# A nanobody interface with a Mucilaginibacter protein

The target is a gliding motility-associated C-terminal domain-containing protein from Mucilaginibacter, possibly just one domain of it. The binding site spans a face of strands and the neighbouring loops.

Target sequence: FNNLYYPESLSEPSPYIALNEDGISVNRGLSPNGDGINDILMIKGITRYPDNKLMIMSRSGELVYEIKGYDNSNKVFDGHSNKTGAMQLPGTYFYSLDYSANGIAKHKTGFIVLKY

Starting nanobody: QVQLQESGGGLVQAGGSLRLSCAASAALSSFELLGWYRQAPGKERAAAAAADPGGGVFAADSVKGRFTISRDNAKNTVYLQMNSLKPEDTAVYYCAADRDIYGDEIYWGQGTQVTVSS

Backbone model:
Amino acid sequence: FNNLYYPESLSEPSPYIALNEDGISVNRGLSPNGDGINDILMIKGITRYPDNKLMIMSRSGELVYEIKGYDNSNKVFDGHSNKTGAMQLPGTYFYSLDYSANGIAKHKTGFIVLKY
Amino acid sequence: QVQLQESGGGLVQAGGSLRLSCAASAALSSFELLGWYRQAPGKERAAAAAADPGGGVFAADSVKGRFTISRDNAKNTVYLQMNSLKPEDTAVYYCAADRDIYGDEIYWGQGTQVTVSS
């Protein structure tokens, strides 16, 4: 029974993984409220890959942010679309991050929660 | 420590359906995001579908209209209903649970294999 749960009979716990193998971690949320904490989408390790491309899409599939060379400083997502200038609604968004590691093209996707 | 256990994977014919389950060792209301990711052979793990605490549901463009995420809070279980399956949906499917979206810790299940034959 694959869906039967007995904690004392479970031989291995479910694995959990905090980091990807390229040393990149995309924060799963941001709160651009001007307090200096989580005001931008932080992508740890991204400056090692300056050829990157970040895309952020709304739940309807609308592209709301697109940049080459995301760097956590000059090129950042702070909740405003760089297509329209509009502040995006709170909620869950998709991201797509492309970069090259050791000459190999990489494509990372995930979810971002935007709160204010 | 949160444990996630996936089940419901298997071999299915193209056009068929499967329902994946993910049983959590903690109440689903304790998570800020619950989602399904998948990893096809030779590819990186990719987002497939997610649910937020406000009841919103999201699906990647490649599965939109075909995959539906849902939850049963009484059973601490998250489901992925997969319809109209295609061979390109072949992957290991992982349940993910996120308790603190600003932290470095996300919980993953061990994965369940889905194979779609043409």

Every structure and outcome here is computed, so effects on binding are plausible estimates rather than measurements. Numbering runs sequentially along each chain, without an antibody scheme. Edited residues belong to the binder, and the partners named for them belong to the target. Each trial builds on, and is compared with, the best design so far.

## The target's Arg28 and Lys115

Problem 1. In CDR3, Asp100 and Gly103 form backbone hydrogen bonds with target Arg28, and Ile106 packs against it. What does D100E/G103P/I106L do?

Solution. Predicted affinity is essentially unchanged, so the starting design stays. Both hydrogen bonds disappear as the binder shifts, while Leu106 keeps Arg28, reaches Ile17 and bonds to the Pro15 backbone. Gains and losses may cancel.

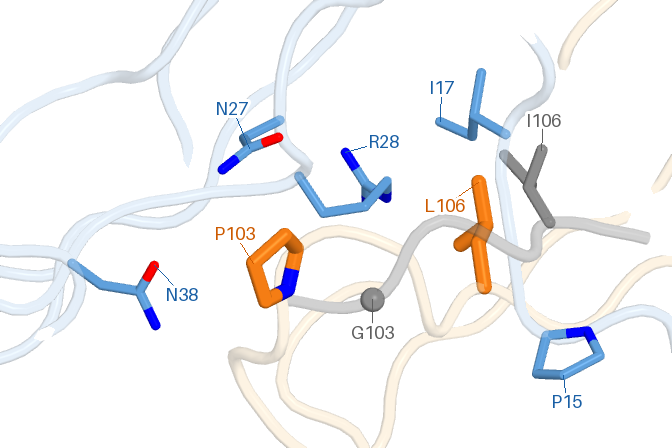
I106L and G103P near target Pro15, Ile17 and Arg28, with old side chains gray, new ones orange and target residues blue. Only one of the repeated predictions is pictured each time, with dashes for its possible hydrogen bonds; the text follows the consensus of the predictions, so the two can differ.

Problem 2. Glu32 in CDR1 forms a salt bridge with target Lys115, Gly56 in CDR2 grazes Arg59, and Tyr107 in CDR3 has no steady partner. How does E32R/G56R/Y107E fare?

Solution. Predicted affinity decreases sharply, and no reliable pose emerges. Both new arginines would sit near positive target residues, so repulsion is plausible.

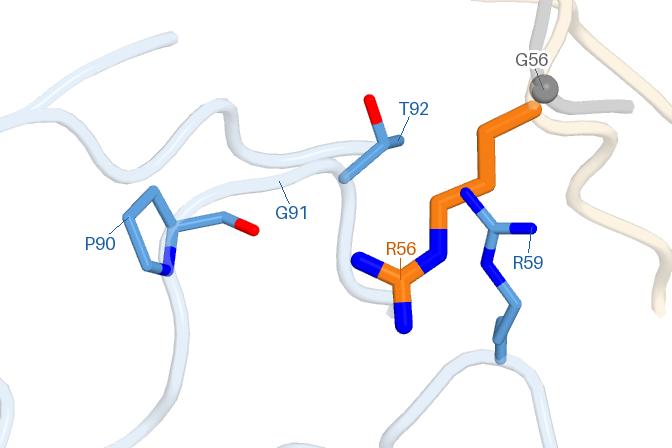
G56R laid onto the earlier design's pose, near target Arg59, Gly91 and Thr92.

Problem 3. Ile101 in CDR3 bonds backbone to backbone with target Arg28 and Gly29, packing against both and against Val113 and Lys115. What follows from E32T/G56K/I101Y, which also changes the residues facing Lys115 and Arg59?

Solution. The result is a large decrease in predicted affinity, with no dependable pose. A lost salt bridge, lysine near Arg59 and a bulky ring at 101 could each contribute.

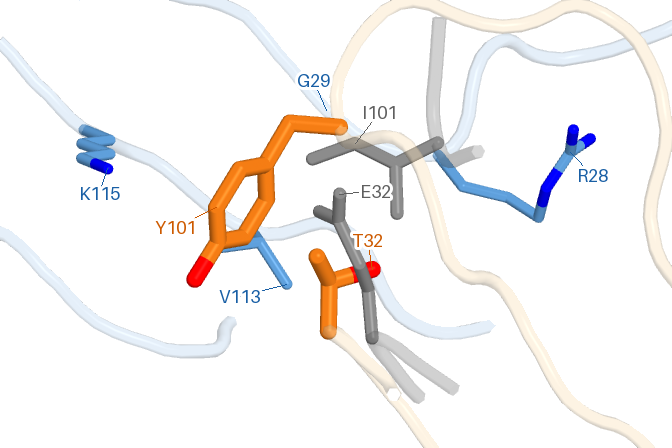
I101Y and E32T near target Arg28, Gly29, Val113 and Lys115.

Problem 4. Ala59 in CDR2 has no steady contact, while Ile101 lies between target Gly29 and Val113. What about A59I/I101W?

Solution. Predicted affinity decreases steeply and the binder cannot be placed with confidence. Tryptophan may be too large for a position whose backbone lies so close to the target.

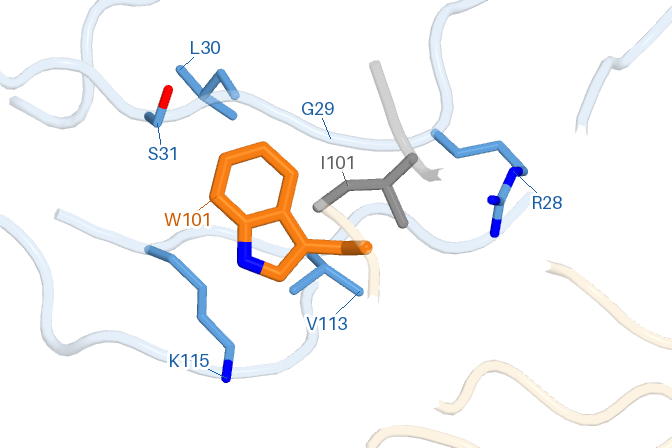
I101W near target Arg28, Gly29, Val113 and Lys115.

## CDR2 and CDR3 across the strands and loops

Problem 5. Asp52 in CDR2 brushes target Thr92, Ala59 has no stable partner, and Tyr102 in CDR3 rests on Gly29, Leu30 and Asn38. What is the effect of D52Y/A59G/Y102G?

Solution. Again predicted affinity decreases greatly, leaving no credible pose. Glycine removes the ring's packing surface, and two new glycines may loosen the binder's structure.

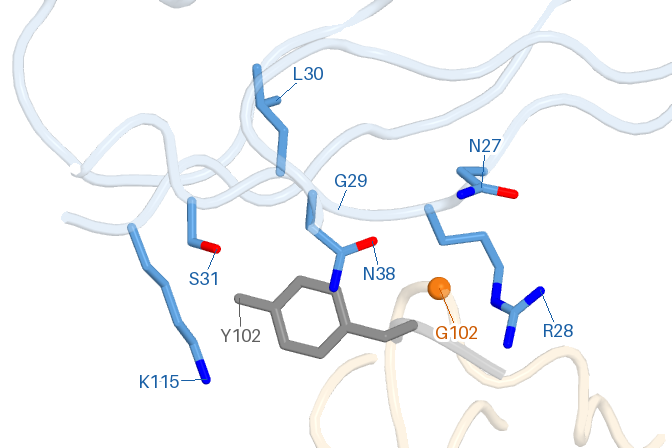
Y102G laid onto the earlier design's pose, near target Gly29, Leu30 and Asn38.

Problem 6. Phe58 in CDR2 packs against target Arg59 and Phe94, and Gly103 has its backbone bond to Arg28. How does F58W/G103Y compare?

Solution. Predicted affinity decreases heavily, and the placement is uncertain. Either enlarged side chain might crowd the interface.

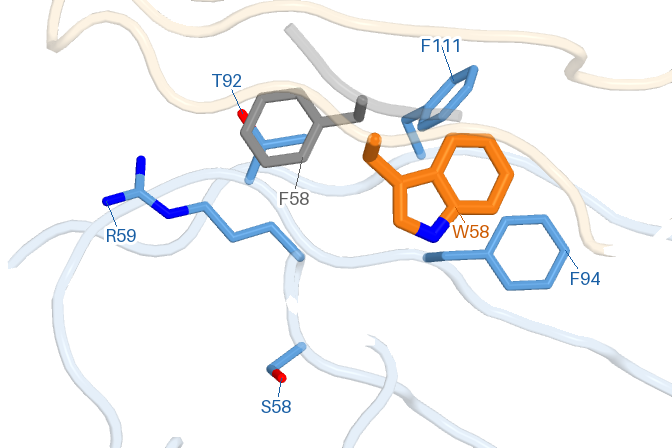
F58W near target Arg59, Thr92, Phe94 and Phe111.

Problem 7. Val57 in CDR2 makes no lasting contact, Ile101 lies along target Arg28 and Gly29, and Ile106 leans on Arg28. What does V57T/I101V/I106E bring?

Solution. Predicted affinity increases, and all three edits are carried forward. In a shifted pose, Glu106 adds a salt bridge to Arg28, a likely contributor. Val101 still packs against Arg28, Gly29 and Val113, while Thr57 only grazes Arg59.

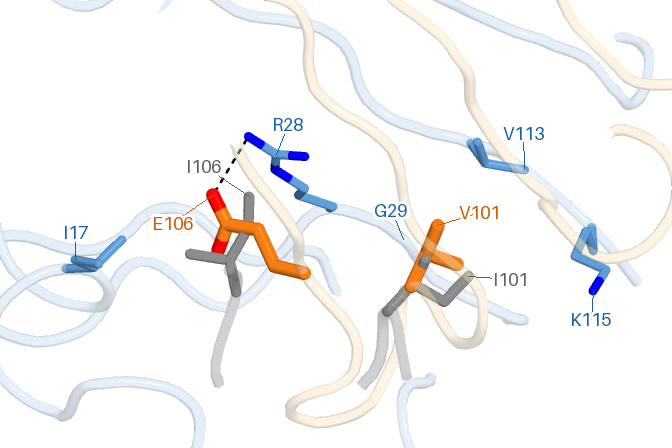
I101V and I106E near target Arg28, Gly29 and Val113.

Problem 8. In the best design so far, neither Pro53 in CDR2 nor Gly103 touches the target steadily. What happens with P53S/G103S?

Solution. An increase in predicted affinity makes this the best design so far. The pose moves, Ser103 forms a backbone hydrogen bond with target Arg28, and binder Asp52 settles against Thr92. Ser53 has no steady partner, so any effect it has is probably indirect.

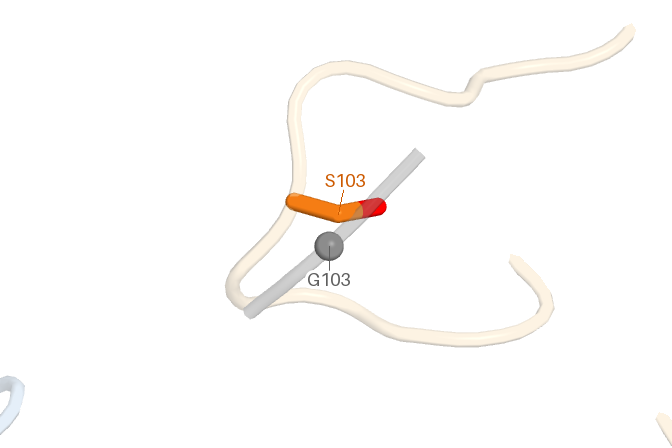
G103S, with no target residue close enough to be drawn.

## The target's Phe111, Thr92 and Lys44

Problem 9. Ala50 in CDR2 sits against target Phe111, Phe58 against Arg59 and Thr92, and Asp104 in CDR3 forms a salt bridge with Lys44. What does A50L/F58I/D104E do?

Solution. Predicted affinity decreases sharply, without a trustworthy pose. Alanine already reaches Phe111, so leucine may not fit, though the other edits could share the blame.

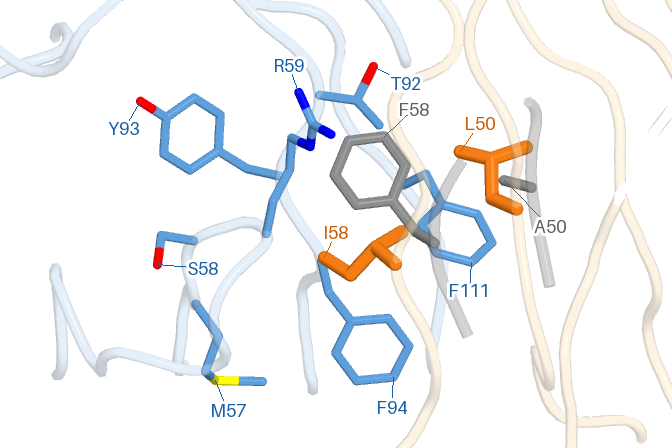
F58I and A50L near target Arg59, Thr92, Phe94 and Phe111.

Problem 10. Glu32 pairs with target Lys115, Asp52 hydrogen-bonds to Thr92, and Asp104 pairs with Lys44. How does E32Q/D52S/D104E fare?

Solution. There is a large decrease in predicted affinity. Glu104 keeps the bridge to Lys44 in a shifted pose, but neutral Gln32 loses Lys115 and Ser52 hardly reaches Thr92. Those two polar losses are a plausible cause.

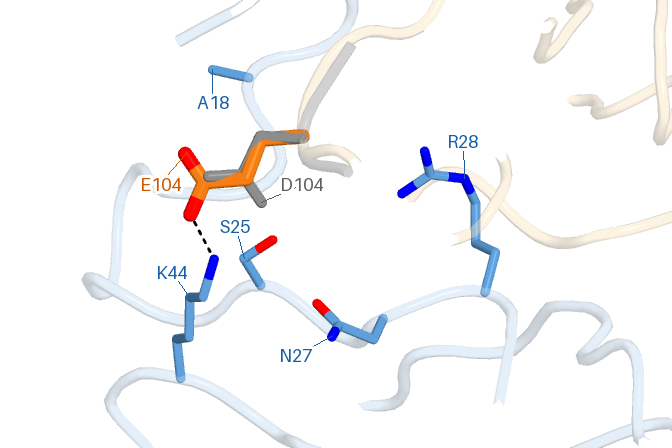
D104E near target Asn27, Arg28 and Lys44.

Problem 11. Tyr102 covers target Gly29, Leu30, Ser31 and Asn38, Ser103 bonds to Arg28, and Asp104 pairs with Lys44. What follows from Y102S/S103T/D104A?

Solution. Predicted affinity decreases. The binder shifts and Ser102 gains a backbone hydrogen bond with Asn38, which apparently cannot replace the lost ring packing, Arg28 bond and salt bridge.

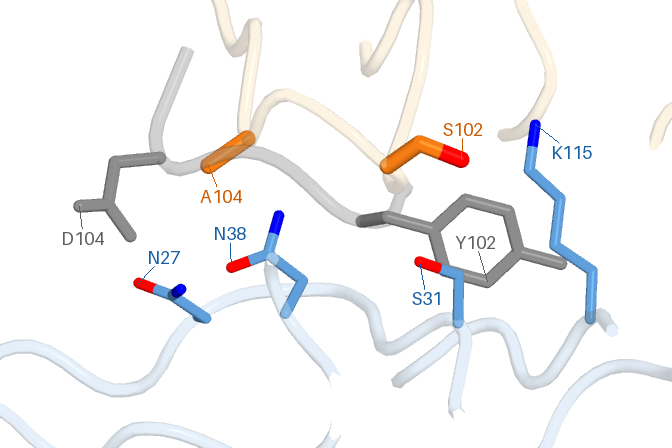
Y102S and D104A near target Ser31, Asn38 and Lys115, with the old binder laid onto the new pose.

## The rim and the strand face

Problem 12. Thr57 brushes target Arg59, Glu105 in CDR3 brushes Arg28, and Tyr107 has no steady partner. What is the effect of T57L/E105D/Y107R?

Solution. Predicted affinity holds about level, and the edits are not kept. The pose shifts and Arg107 meets target Glu12, but Leu57 stays marginal and Asp105 has no steady contact. These peripheral positions may contribute little.

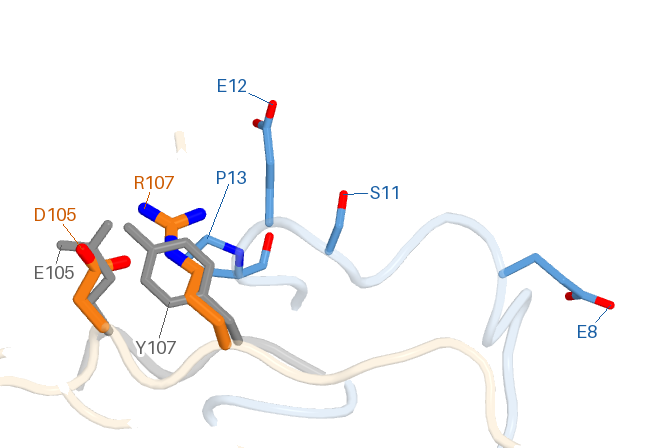
E105D and Y107R near target Glu8, Glu12 and Pro13.

Problem 13. Ala50 faces target Phe111, and Glu105 lightly touches Arg28. What about A50F/E105K?

Solution. Predicted affinity decreases drastically, with no convincing pose. This second enlargement of Ala50 strengthens the suspicion of crowding, although a positive charge near Arg28 could also hurt.

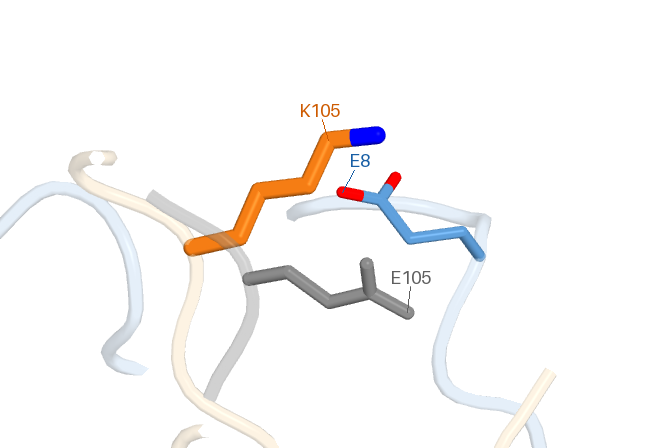
E105K near target Glu8.

Problem 14. Phe58 packs against target Arg59 and Thr92, Arg99 in CDR3 has no steady contact, and Tyr102 covers Gly29, Leu30, Ser31 and Asn38. How does F58I/R99Y/Y102F compare?

Solution. Predicted affinity increases greatly, and all three edits are kept. Ile58 adds target Tyr93, Phe94 and Phe111 to its contacts, Phe102 adds Lys115, and binder Asp52 bonds to the Thr92 backbone. Broader nonpolar packing may explain the gain. Tyr99 has no steady contact, but losing a positive charge might help. Since F58I also appears in trial 9, its companions evidently matter.

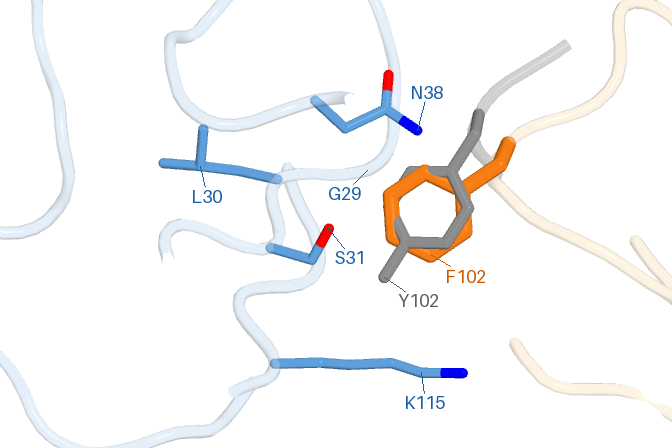
Y102F near target Gly29, Leu30, Ser31, Asn38 and Lys115.

## Packing around the target's Gly29 and Phe94

Problem 15. Val101 touches target Arg28, Gly29 and Val113, while Phe102 spans Gly29 to Ser31, Asn38 and Lys115. What does V101I/F102M do?

Solution. Predicted affinity decreases. In the shifted pose Ile101 keeps the same partners, but Met102 loses Lys115. A flexible chain may cover this loop less well than a flat ring.

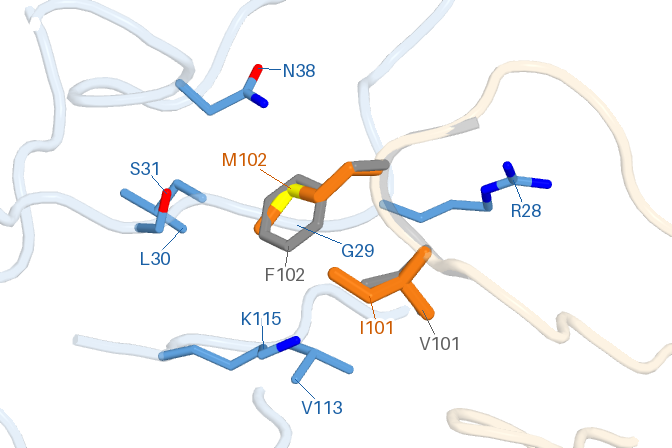
F102M and V101I near target Gly29, Leu30, Val113 and Lys115.

Problem 16. Ile58 lies on target Arg59, Thr92, Tyr93, Phe94 and Phe111, Val101 on Arg28, Gly29 and Val113, and Glu105 now on Pro13. What follows from I58L/V101N/E105L?

Solution. A steep decrease in predicted affinity follows, and the pose moves. Leu58 keeps the same partners and Leu105 gains a backbone bond with Arg28. Asn101 forms backbone bonds but stops packing against Gly29. A polar side chain beside Val113 may be costly.

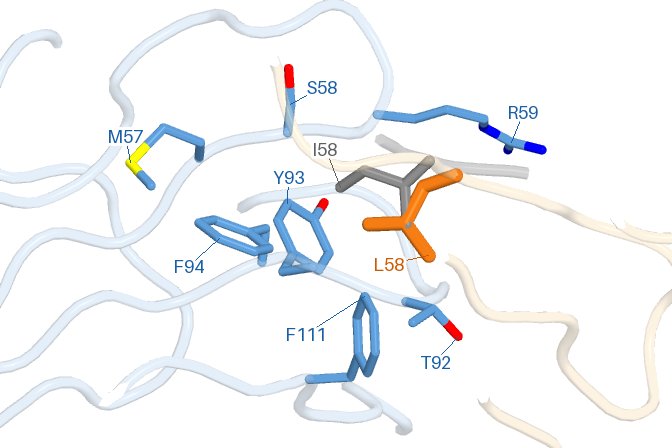
I58L near target Arg59, Tyr93, Phe94 and Phe111.

Problem 17. Ile58 sits on the aromatic patch around target Phe94, and Asp104 now only skims Ile17, Arg28 and Lys44. How does I58F/D104E fare?

Solution. Predicted affinity decreases sharply. Yet Phe58 keeps those partners and adds target Ser58, while Glu104 bridges to Lys44 and bonds to the Ile17 backbone. The local contacts do not explain the result. Framework losses may matter, including binder Asp61 against target Phe94 and binder Lys64 against target Ser60.

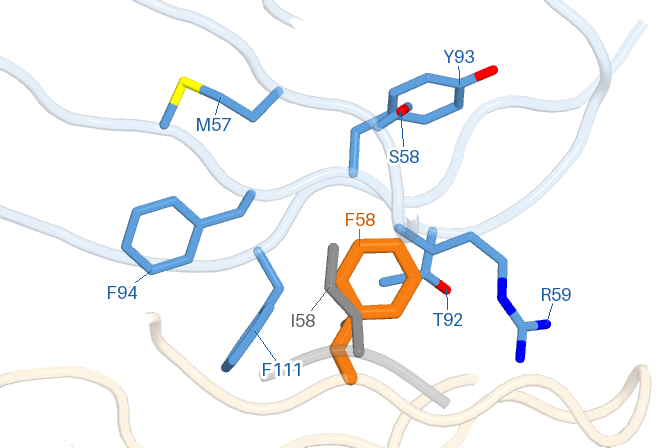
I58F near target Ser58, Arg59, Phe94 and Phe111.

Problem 18. Val101 packs against target Arg28, Gly29 and Val113, and Glu106 forms a salt bridge with Arg28. What is the effect of V101M/E106D?

Solution. Predicted affinity decreases by a wide margin. Asp106 retains the bridge, Met101 trades Gly29 for Lys115, and the shifted binder loses its Asp61 contact with target Phe94. A longer side chain at 101 or a shorter acid at 106 may displace the loop.

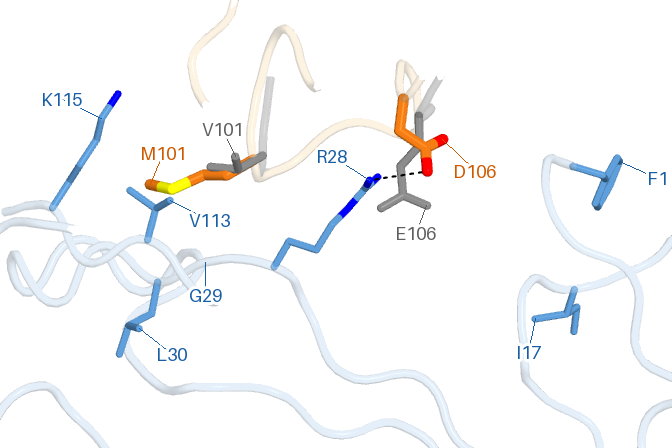
V101M and E106D near target Arg28, Gly29, Val113 and Lys115.

## The whole interface

The best design overall comes from trial 14 and carries P53S/V57T/F58I/R99Y/I101V/Y102F/G103S/I106E. Its predicted affinity is far above that of the start, and its interface is modelled with confidence.

Final nanobody: QVQLQESGGGLVQAGGSLRLSCAASAALSSFELLGWYRQAPGKERAAAAAADSGGGTIAADSVKGRFTISRDNAKNTVYLQMNSLKPEDTAVYYCAADYDVFSDEEYWGQGTQVTVSS

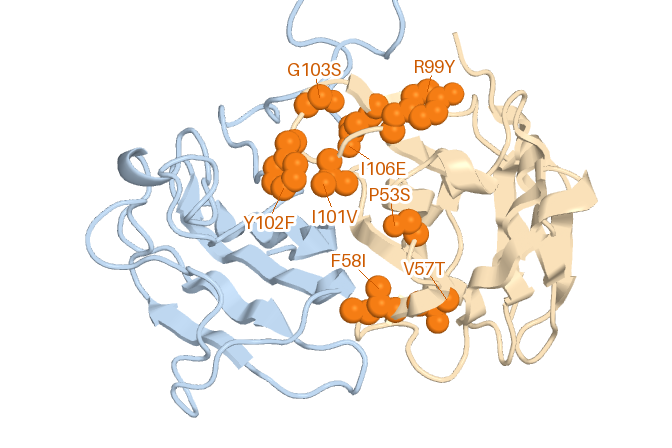
The final complex, with the target pale blue, the binder pale orange and side chains that differ from the start as orange spheres.

The predictions favor acids facing the target's positive residues: binder Asp98 and Glu106 at Arg28, and Glu32 at Lys115. They also favor hydrogen bonds from binder Asp52 to target Thr92 and from Ser103 to Arg28. Along the target's Gly29 loop, they prefer a compact, branched nonpolar residue at binder 101 and an aromatic ring at 102. On the patch around target Phe94 and Phe111, they favor binder Ile58 and a small Ala50, supported by the unedited framework residues Tyr37 and Ala47.

They disfavor variants that enlarge binder position 50, put large or polar side chains at 101, remove the ring at 102 or the acid at 32, or bring positive charge toward target Arg59 and Lys115. Every variant with D104E also loses predicted affinity, even where it forms a salt bridge. Because each trial combines edits, these preferences are inferences from patterns, and no single edit's contribution is established.